# Fitting a minibinder to a bacterial glutaredoxin

The binder covers a patch of bacterial glutaredoxin formed by the Cys-Pro-Tyr-Cys active-site motif, the loop leading into it and the exposed face of the helix that follows. Proline and tyrosine rings lie here among small side chains and several lysines. All structures and binding effects described below are computed, and none is measured.

Target sequence: MRDILIYTKIPCPYCTKAKALFNKKSVPFREIDVTNDPDAHREMVERSSRKTVPQIFIDGKSIGGCDDLYALYESGELEL

Starting minibinder, 83 residues: QEREYRRRLRRFIRRLFRDIDEVDEELDEELGGDFFADDDGDDQPTEETQEEMERLFEEHPEAAELFMRISRRLEEFLRRRRR

Modelled complex:
Amino acid sequence: MRDILIYTKIPCPYCTKAKALFNKKSVPFREIDVTNDPDAHREMVERSSRKTVPQIFIDGKSIGGCDDLYALYESGELEL
Amino acid sequence: QEREYRRRLRRFIRRLFRDIDEVDEELDEELGGDFFADDDGDDQPTEETQEEMERLFEEHPEAAELFMRISRRLEEFLRRRRR
């Protein structure tokens, strides 16, 4: 069972698109909303080396943002 | 002018969620079912779409709230369809 964590903001169209993939595949995930949480946003930046949302972690490993998620899924590298 | 963001928001959400057959129904329910059929034919989703959406949310904070309501309902719908 995969441990999926996504950092998001409100509103964030690409965050919603990333979650739509997990929901469509019935994959549970956890969400950290950084909109009004500067400490959570800093944590995201430290873990991903990126300042933008979404940032997605699977089993503790940073895989990137929405485009990276869909690329891995479409290539078959990421099995959901 | 008072509701101009509804049409723009509908287009953005349709482009983001074109994999979901019931998007039009959820949009009609949240946006009131008042729609104009525009035949553009050349809609290409781009990364610029997100920037345009962010500007819309700055100009119309109500659009941001509505987007989040629609997104939550779509998320719930996708969760149920897994059955």

The starting design meets this surface mainly through helices 1, 4 and 5. Each round mutates the current lead, the best design so far, and is judged against it. Target residues are always labelled as such, and all others belong to the binder.

1. The first round applies F17A+F57G+L78I. F17 rests on target T16 and A20, F57 on target P11 and P13, and L78 on target A20 and N23. The combination is predicted to diminish binding, and the starting design stays. No reliable pose emerges. Removing two aromatic rings probably costs packing, though no single mutation can be blamed.

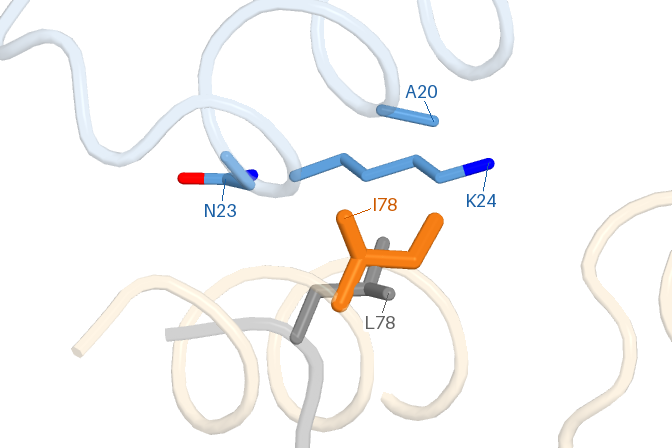
L78I, overlaid on the earlier pose near target A20, N23 and K24, with the old side chain gray, the new one orange and target residues blue. In every panel, a dashed line is a polar contact in that particular model; the discussion ignores those that don't recur across predictions.

2. F17W+M68F enlarges two side chains: F17, against target T16 and A20, and M68, against target I10 and P11. This is computed to be unfavorable and is dropped. The variant cannot be placed with confidence, so crowding by the larger rings is only a possible explanation.

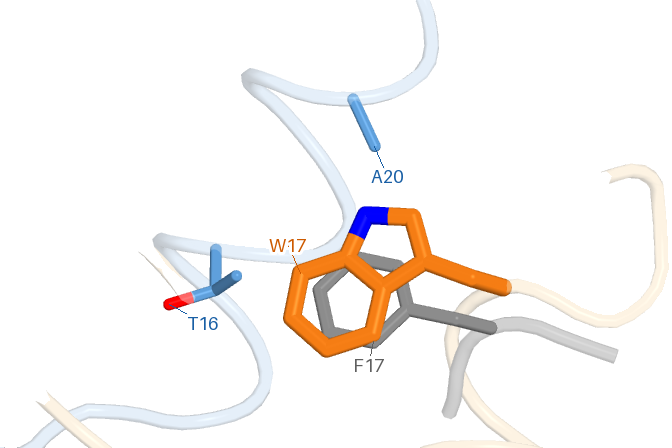
F17W beside target T16 and A20.

3. F57Q+A64R+F67T alters three residues around target P11. F57 also reaches target P13, and F67 covers target C12 and P13. The set is predicted to boost binding and becomes the current lead. The binder shifts: R64 hydrogen-bonds to the backbone of target I10, T67 lies on both prolines, and Q57 only grazes target P11. Elsewhere, F12 meets target Y14 and D19 forms a salt bridge with target K17, while some older packing is lost. The new polar contacts may outweigh that loss.

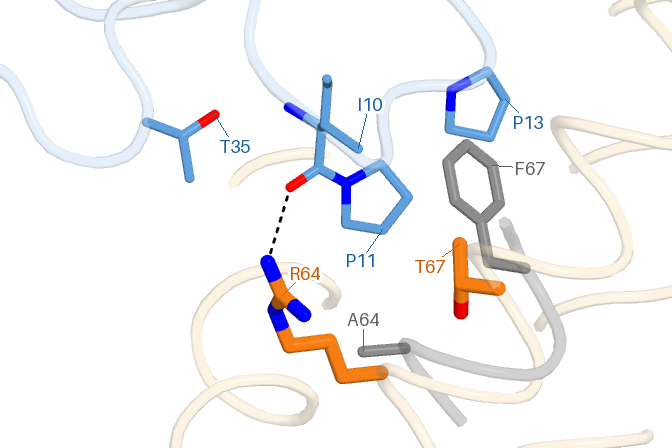
F67T and A64R near target I10, P11 and P13, with the old binder overlaid on the new pose.

4. T46P+E47K changes the loop before helix 4. T46 brushes target Y14, while E47 pairs with target R50 and leans on target T52. The result is computed to be favorable, and both mutations are kept. P46 still only brushes the tyrosine and K47 has no lasting partner, but F17 and E75 settle on target T16, and M68 on target I10. The local contacts do not explain the gain, although proline may stiffen the loop.

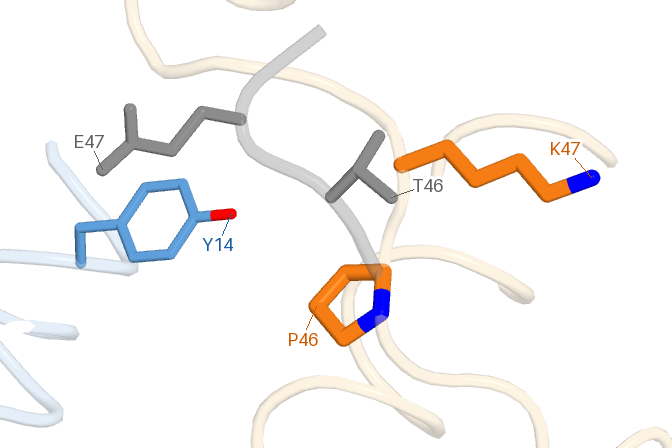
E47K and T46P near target Y14, with the old binder overlaid on the new pose.

5. Next comes E51L+Q57D+L78A. E51 and Q57 lightly touch target T52 and P11, respectively, and L78 sits on target A20. The mutations are predicted to diminish binding sharply and are discarded. No dependable pose is found. Alanine may be too short to cover target A20, and aspartate may suit the proline surface at 57 poorly.

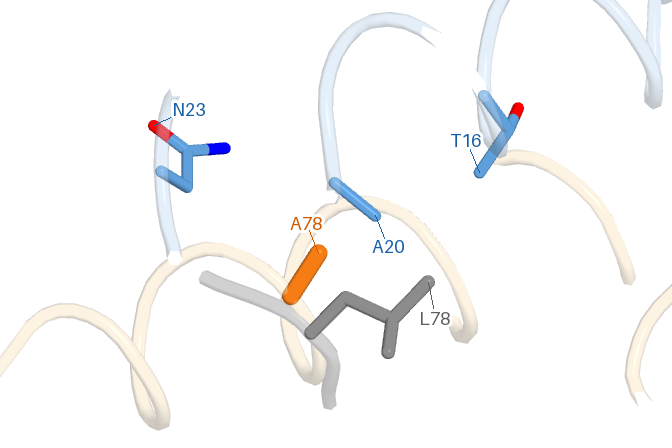
L78A near target T16, A20 and N23.

6. Q57F+T67D restores the original ring at 57, where glutamine grazes target P11, and replaces a threonine lying on target P11 and P13. Predicted to boost binding greatly, the pair joins the current lead. F57 and D67 each contact both prolines, and S71 gains a hydrogen bond to target T16. Aromatic rings stack well on proline, and aspartate may suit the partial positive charge at the start of the target helix. Either could supply the gain.

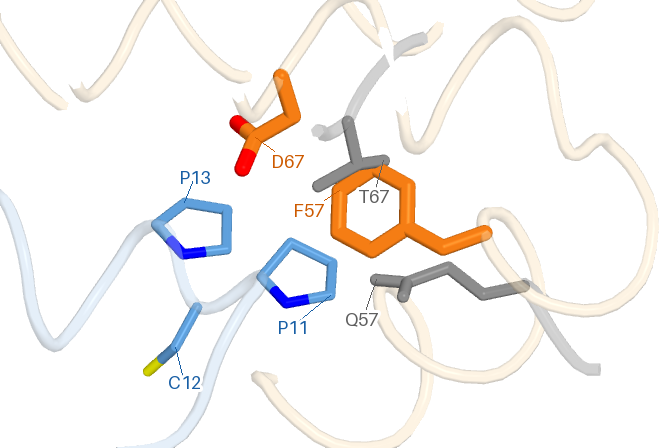
T67D and Q57F beside target P11, C12 and P13.

7. R64Q+E75K changes two charges on helix 5. R64 hydrogen-bonds to the backbone of target I10 and touches target P11, while E75 forms a salt bridge with target K19. The variant is computed to be strongly unfavorable and is set aside. Q64 keeps only the proline contact, and K75 finds no steady partner. Hydrogen bonds appear elsewhere, but apparently cannot offset the lost interactions, including the bridge from E54 to target K9.

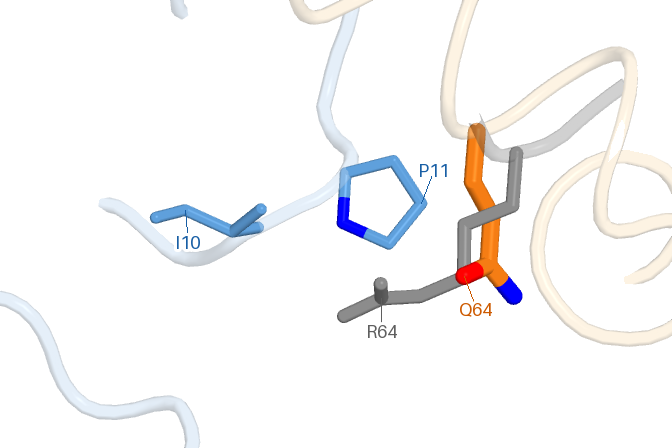
R64Q beside target I10 and P11.

8. In F57I+S71T+R79S, the outgoing F57 covers target P11 and P13, S71 hydrogen-bonds to target T16, and R79 skims target N23. These mutations are predicted to diminish binding greatly, so the current lead stands. All three new residues make only glancing contact, and the hydrogen bonds from positions 71 and 64 disappear. Isoleucine and threonine branch close to the backbone, which may fit these helical sites poorly.

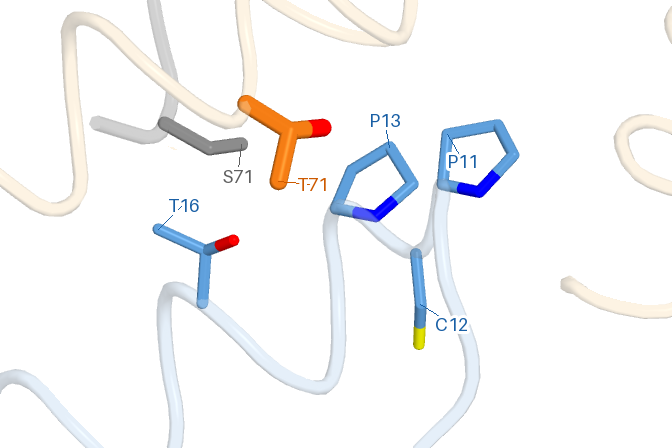
S71T near target P11, C12, P13 and T16.

9. M68I+E75L+R83Q replaces M68 on target I10, E75 in its bridge to target K19, and the terminal R83 near the like-charged target K24. The trio is computed to be favorable and is carried forward. I68 keeps its contact, while L75 spreads over target T16, K19 and A20, with a backbone hydrogen bond to target N23. Q83 has no steady contact. Broader nonpolar packing and relief of repulsion may both help.

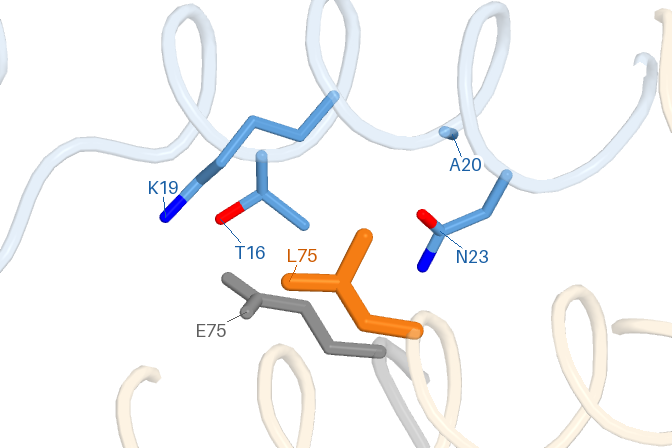
E75L with target T16, K19, A20 and N23.

10. F36D+D67F combines a mutation on helix 3, where F36 has no stable target contact, with one at D67, which rests on target P13. It is computed to be highly unfavorable, and neither is retained. F67 covers target P11, C12 and P13, but F12 and P46 leave target Y14, and D19 loses target K17. The bulky ring may gain local contact at the expense of the wider fit.

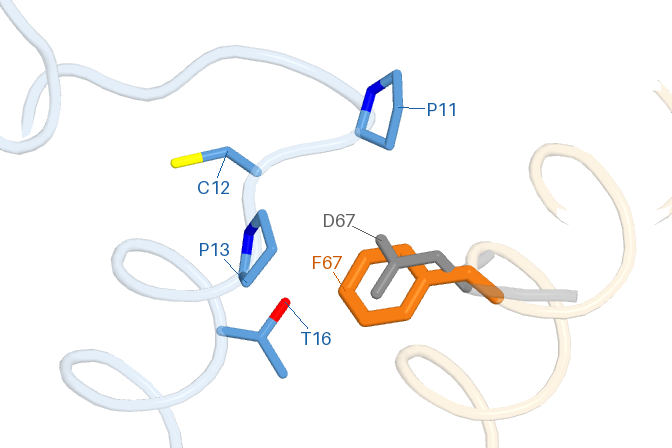
D67F near target P11, C12, P13 and T16.

11. D19N+F57Y makes two conservative substitutions. D19 bridges to target K17 while lying near the like-charged target E74, and F57 covers target P11 and P13. The pair is predicted to diminish binding severely and is rejected. N19 loses the bridge and merely grazes target E74. Y57 keeps both prolines, but Q50 slips off target Y14. The missing charge is a plausible cause, though the added hydroxyl may also matter.

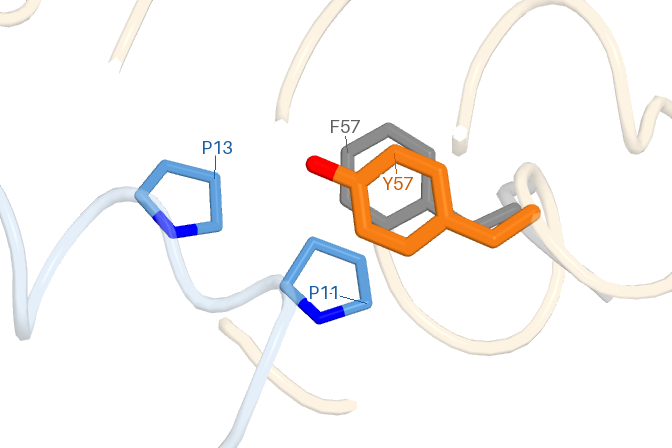
F57Y beside target P11 and P13.

12. E54R+D67H replaces two acids: E54 on helix 4, paired with target K9, and D67, against target P13. The outcome is computed to be very unfavorable, leaving the current lead unchanged. R54 holds no steady contact, while H67 touches target P11 and P13. The broken salt bridge probably hurts, and as in round 10, extra contact at 67 may be a poor exchange for aspartate.

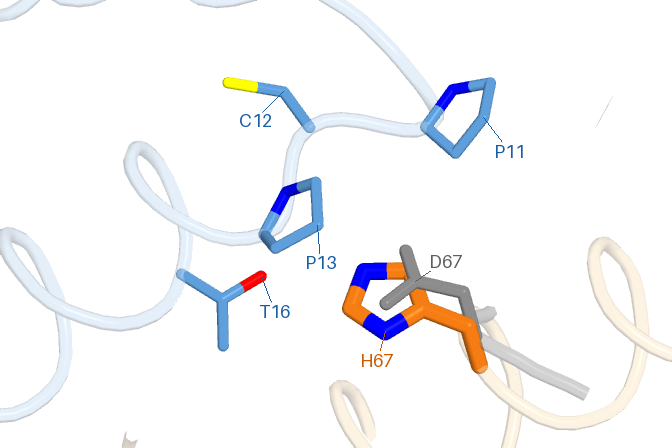
D67H near target P11, C12, P13 and T16.

13. This round tests L16I+R64Q. L16, on helix 1, nestles against target P13, Y14 and K17, with a backbone hydrogen bond to the last, and R64 now simply rests on target P11. Together they are predicted to diminish binding greatly, and both are dropped. The new residues keep the same partners, so their own contacts do not explain the loss. F12 leaves target P13 and Y14, and E48 loses its backbone hydrogen bond to target Y14, suggesting an indirect disturbance.

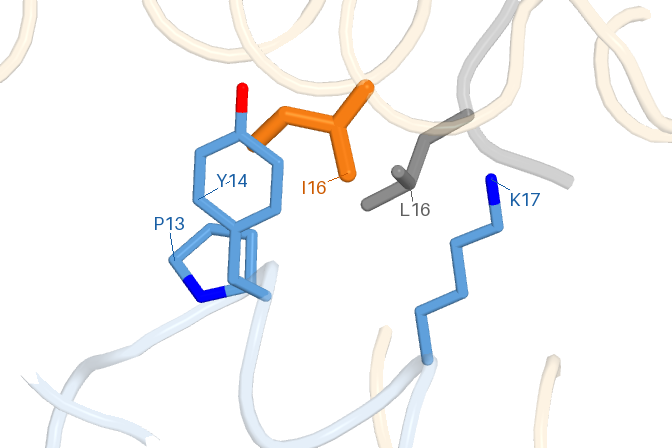
L16I with target P13, Y14 and K17.

14. I20Y+E48V alters two loops. I20 just reaches target A20, and E48 makes a backbone hydrogen bond to target Y14. The change is computed to be strongly unfavorable and is not kept. Y20 lies against target K24 and Y70, hydrogen-bonding to the latter, and V48 preserves the backbone bond. However, D19 parts from target K17, P46 from target Y14 and Q50 from target C12. Gains at the edge seem to displace more valuable contacts.

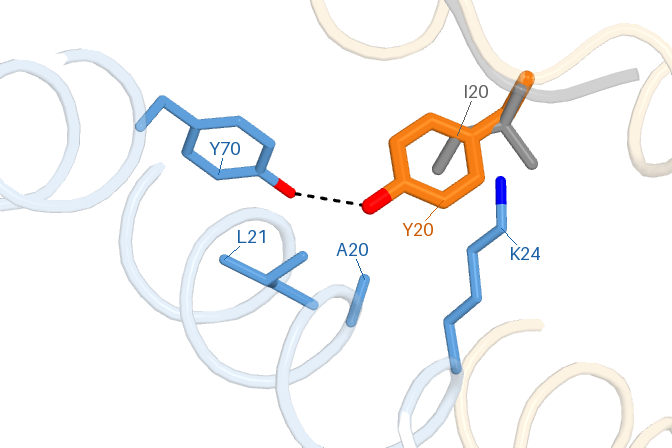
I20Y among target A20, L21, K24 and Y70.

15. F36D+R82H revisits F36, which has no steady target partner, and changes R82, which touches target S26 at the end of helix 5. The pair is predicted to boost binding and enters the current lead. D36 stays unengaged. H82 lies against target K24, hydrogen-bonds to its backbone and has a backbone hydrogen bond with target S26. E22 also bridges to target K24, and I20 meets target K17. These contacts may explain the gain, although an indirect contribution from D36 cannot be excluded.

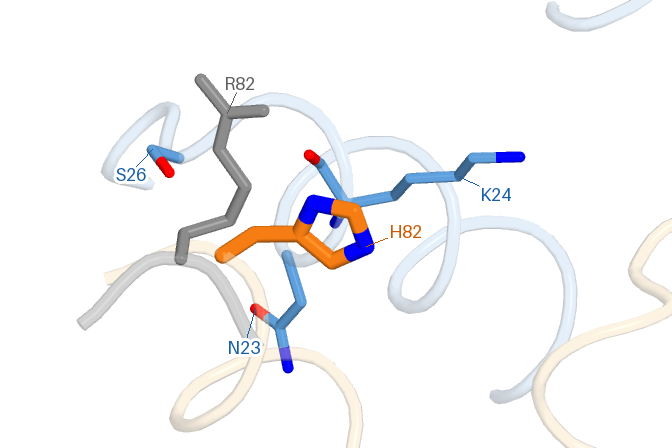
R82H beside target N23, K24 and S26.

16. F12Y+L78P changes F12, which covers target P13 and Y14, and L78, which sits on target A20. Computed to be highly unfavorable, the variant is discarded. It yields no trustworthy pose. Proline lacks the amide hydrogen that helical bonding needs and probably distorts helix 5, while the tyrosine's own effect remains unknown.

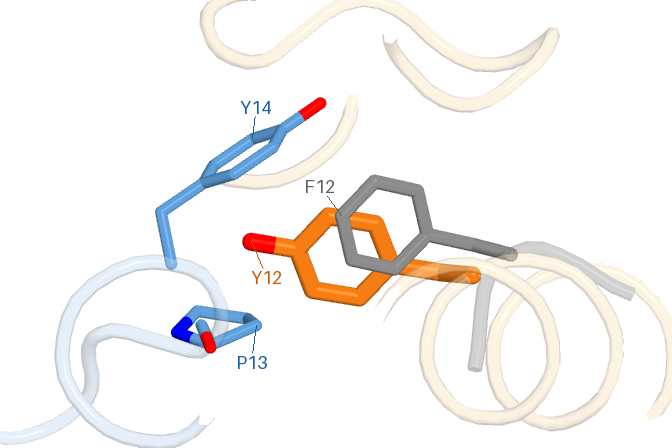
F12Y near target P13 and Y14, overlaid on the earlier pose.

17. L16E+F17R+D67S replaces L16 on target P13, Y14 and K17, F17 on target T16 and K17, and D67 on target P13. The set is predicted to diminish binding steeply, and the current lead holds. The binder's placement is uncertain, but putting two charges in a nonpolar patch is likely costly, and losing D67 may add to the penalty.

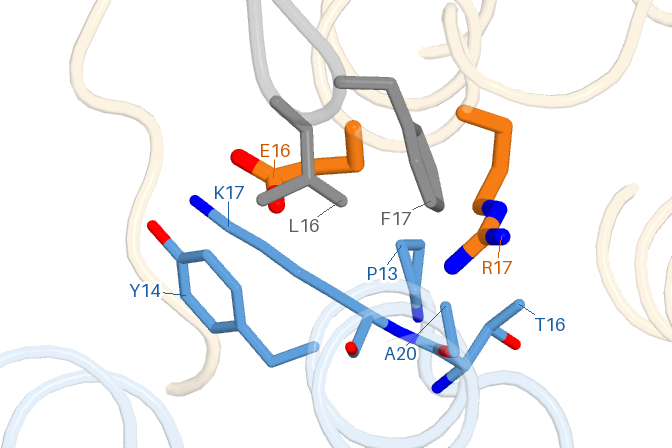
L16E and F17R near target P13, Y14, T16, K17 and A20.

The best design is the one from round 15, which is predicted to bind far better than the start. It carries F36D+T46P+E47K+A64R+F67D+M68I+E75L+R82H+R83Q, and its interface is modelled with confidence.

Final sequence: QEREYRRRLRRFIRRLFRDIDEVDEELDEELGGDFDADDDGDDQPPKETQEEMERLFEEHPEARELDIRISRRLLEFLRRRHQ

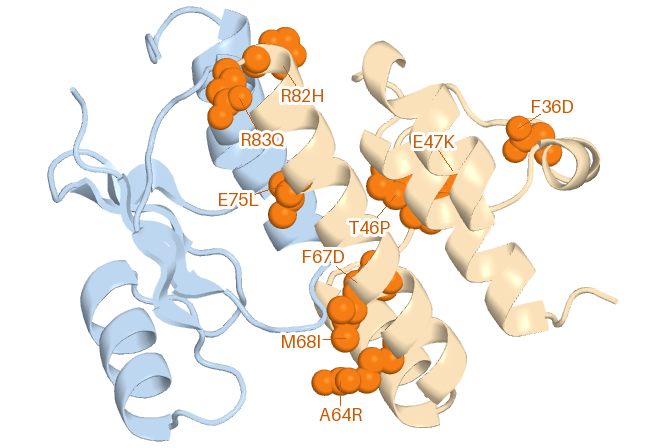
The whole final complex, with the target pale blue, the binder pale orange and side chains that differ from the start as orange spheres.

The predictions favor a nonpolar center over target P11, P13 and Y14, supplied by phenylalanines at binder positions 12 and 57 and leucine at 16. Along the target helix, they favor F17, L75 and L78 covering target T16, K17, K19 and A20 between them, with a small hydrogen-bonding serine at 71. Beside the active-site loop, the preferred combination is a long arginine at 64 and a compact aspartate at 67, with I68 against target I10. At the rim, acids at 19, 22 and 54 answer target K17, K24 and K9, respectively, and histidine at 82 reaches exposed target backbone.

Because every round combines mutations, these preferences are inferences. With that caution, the predictions argue against removing the acids at 19 and 54, placing bulky rings at 67, charging positions 16 and 17, or putting proline within helix 5. They also disfavor variants with side chains branched near the backbone at 16, 57 or 71, and those that gain contacts at the edge while loosening the center.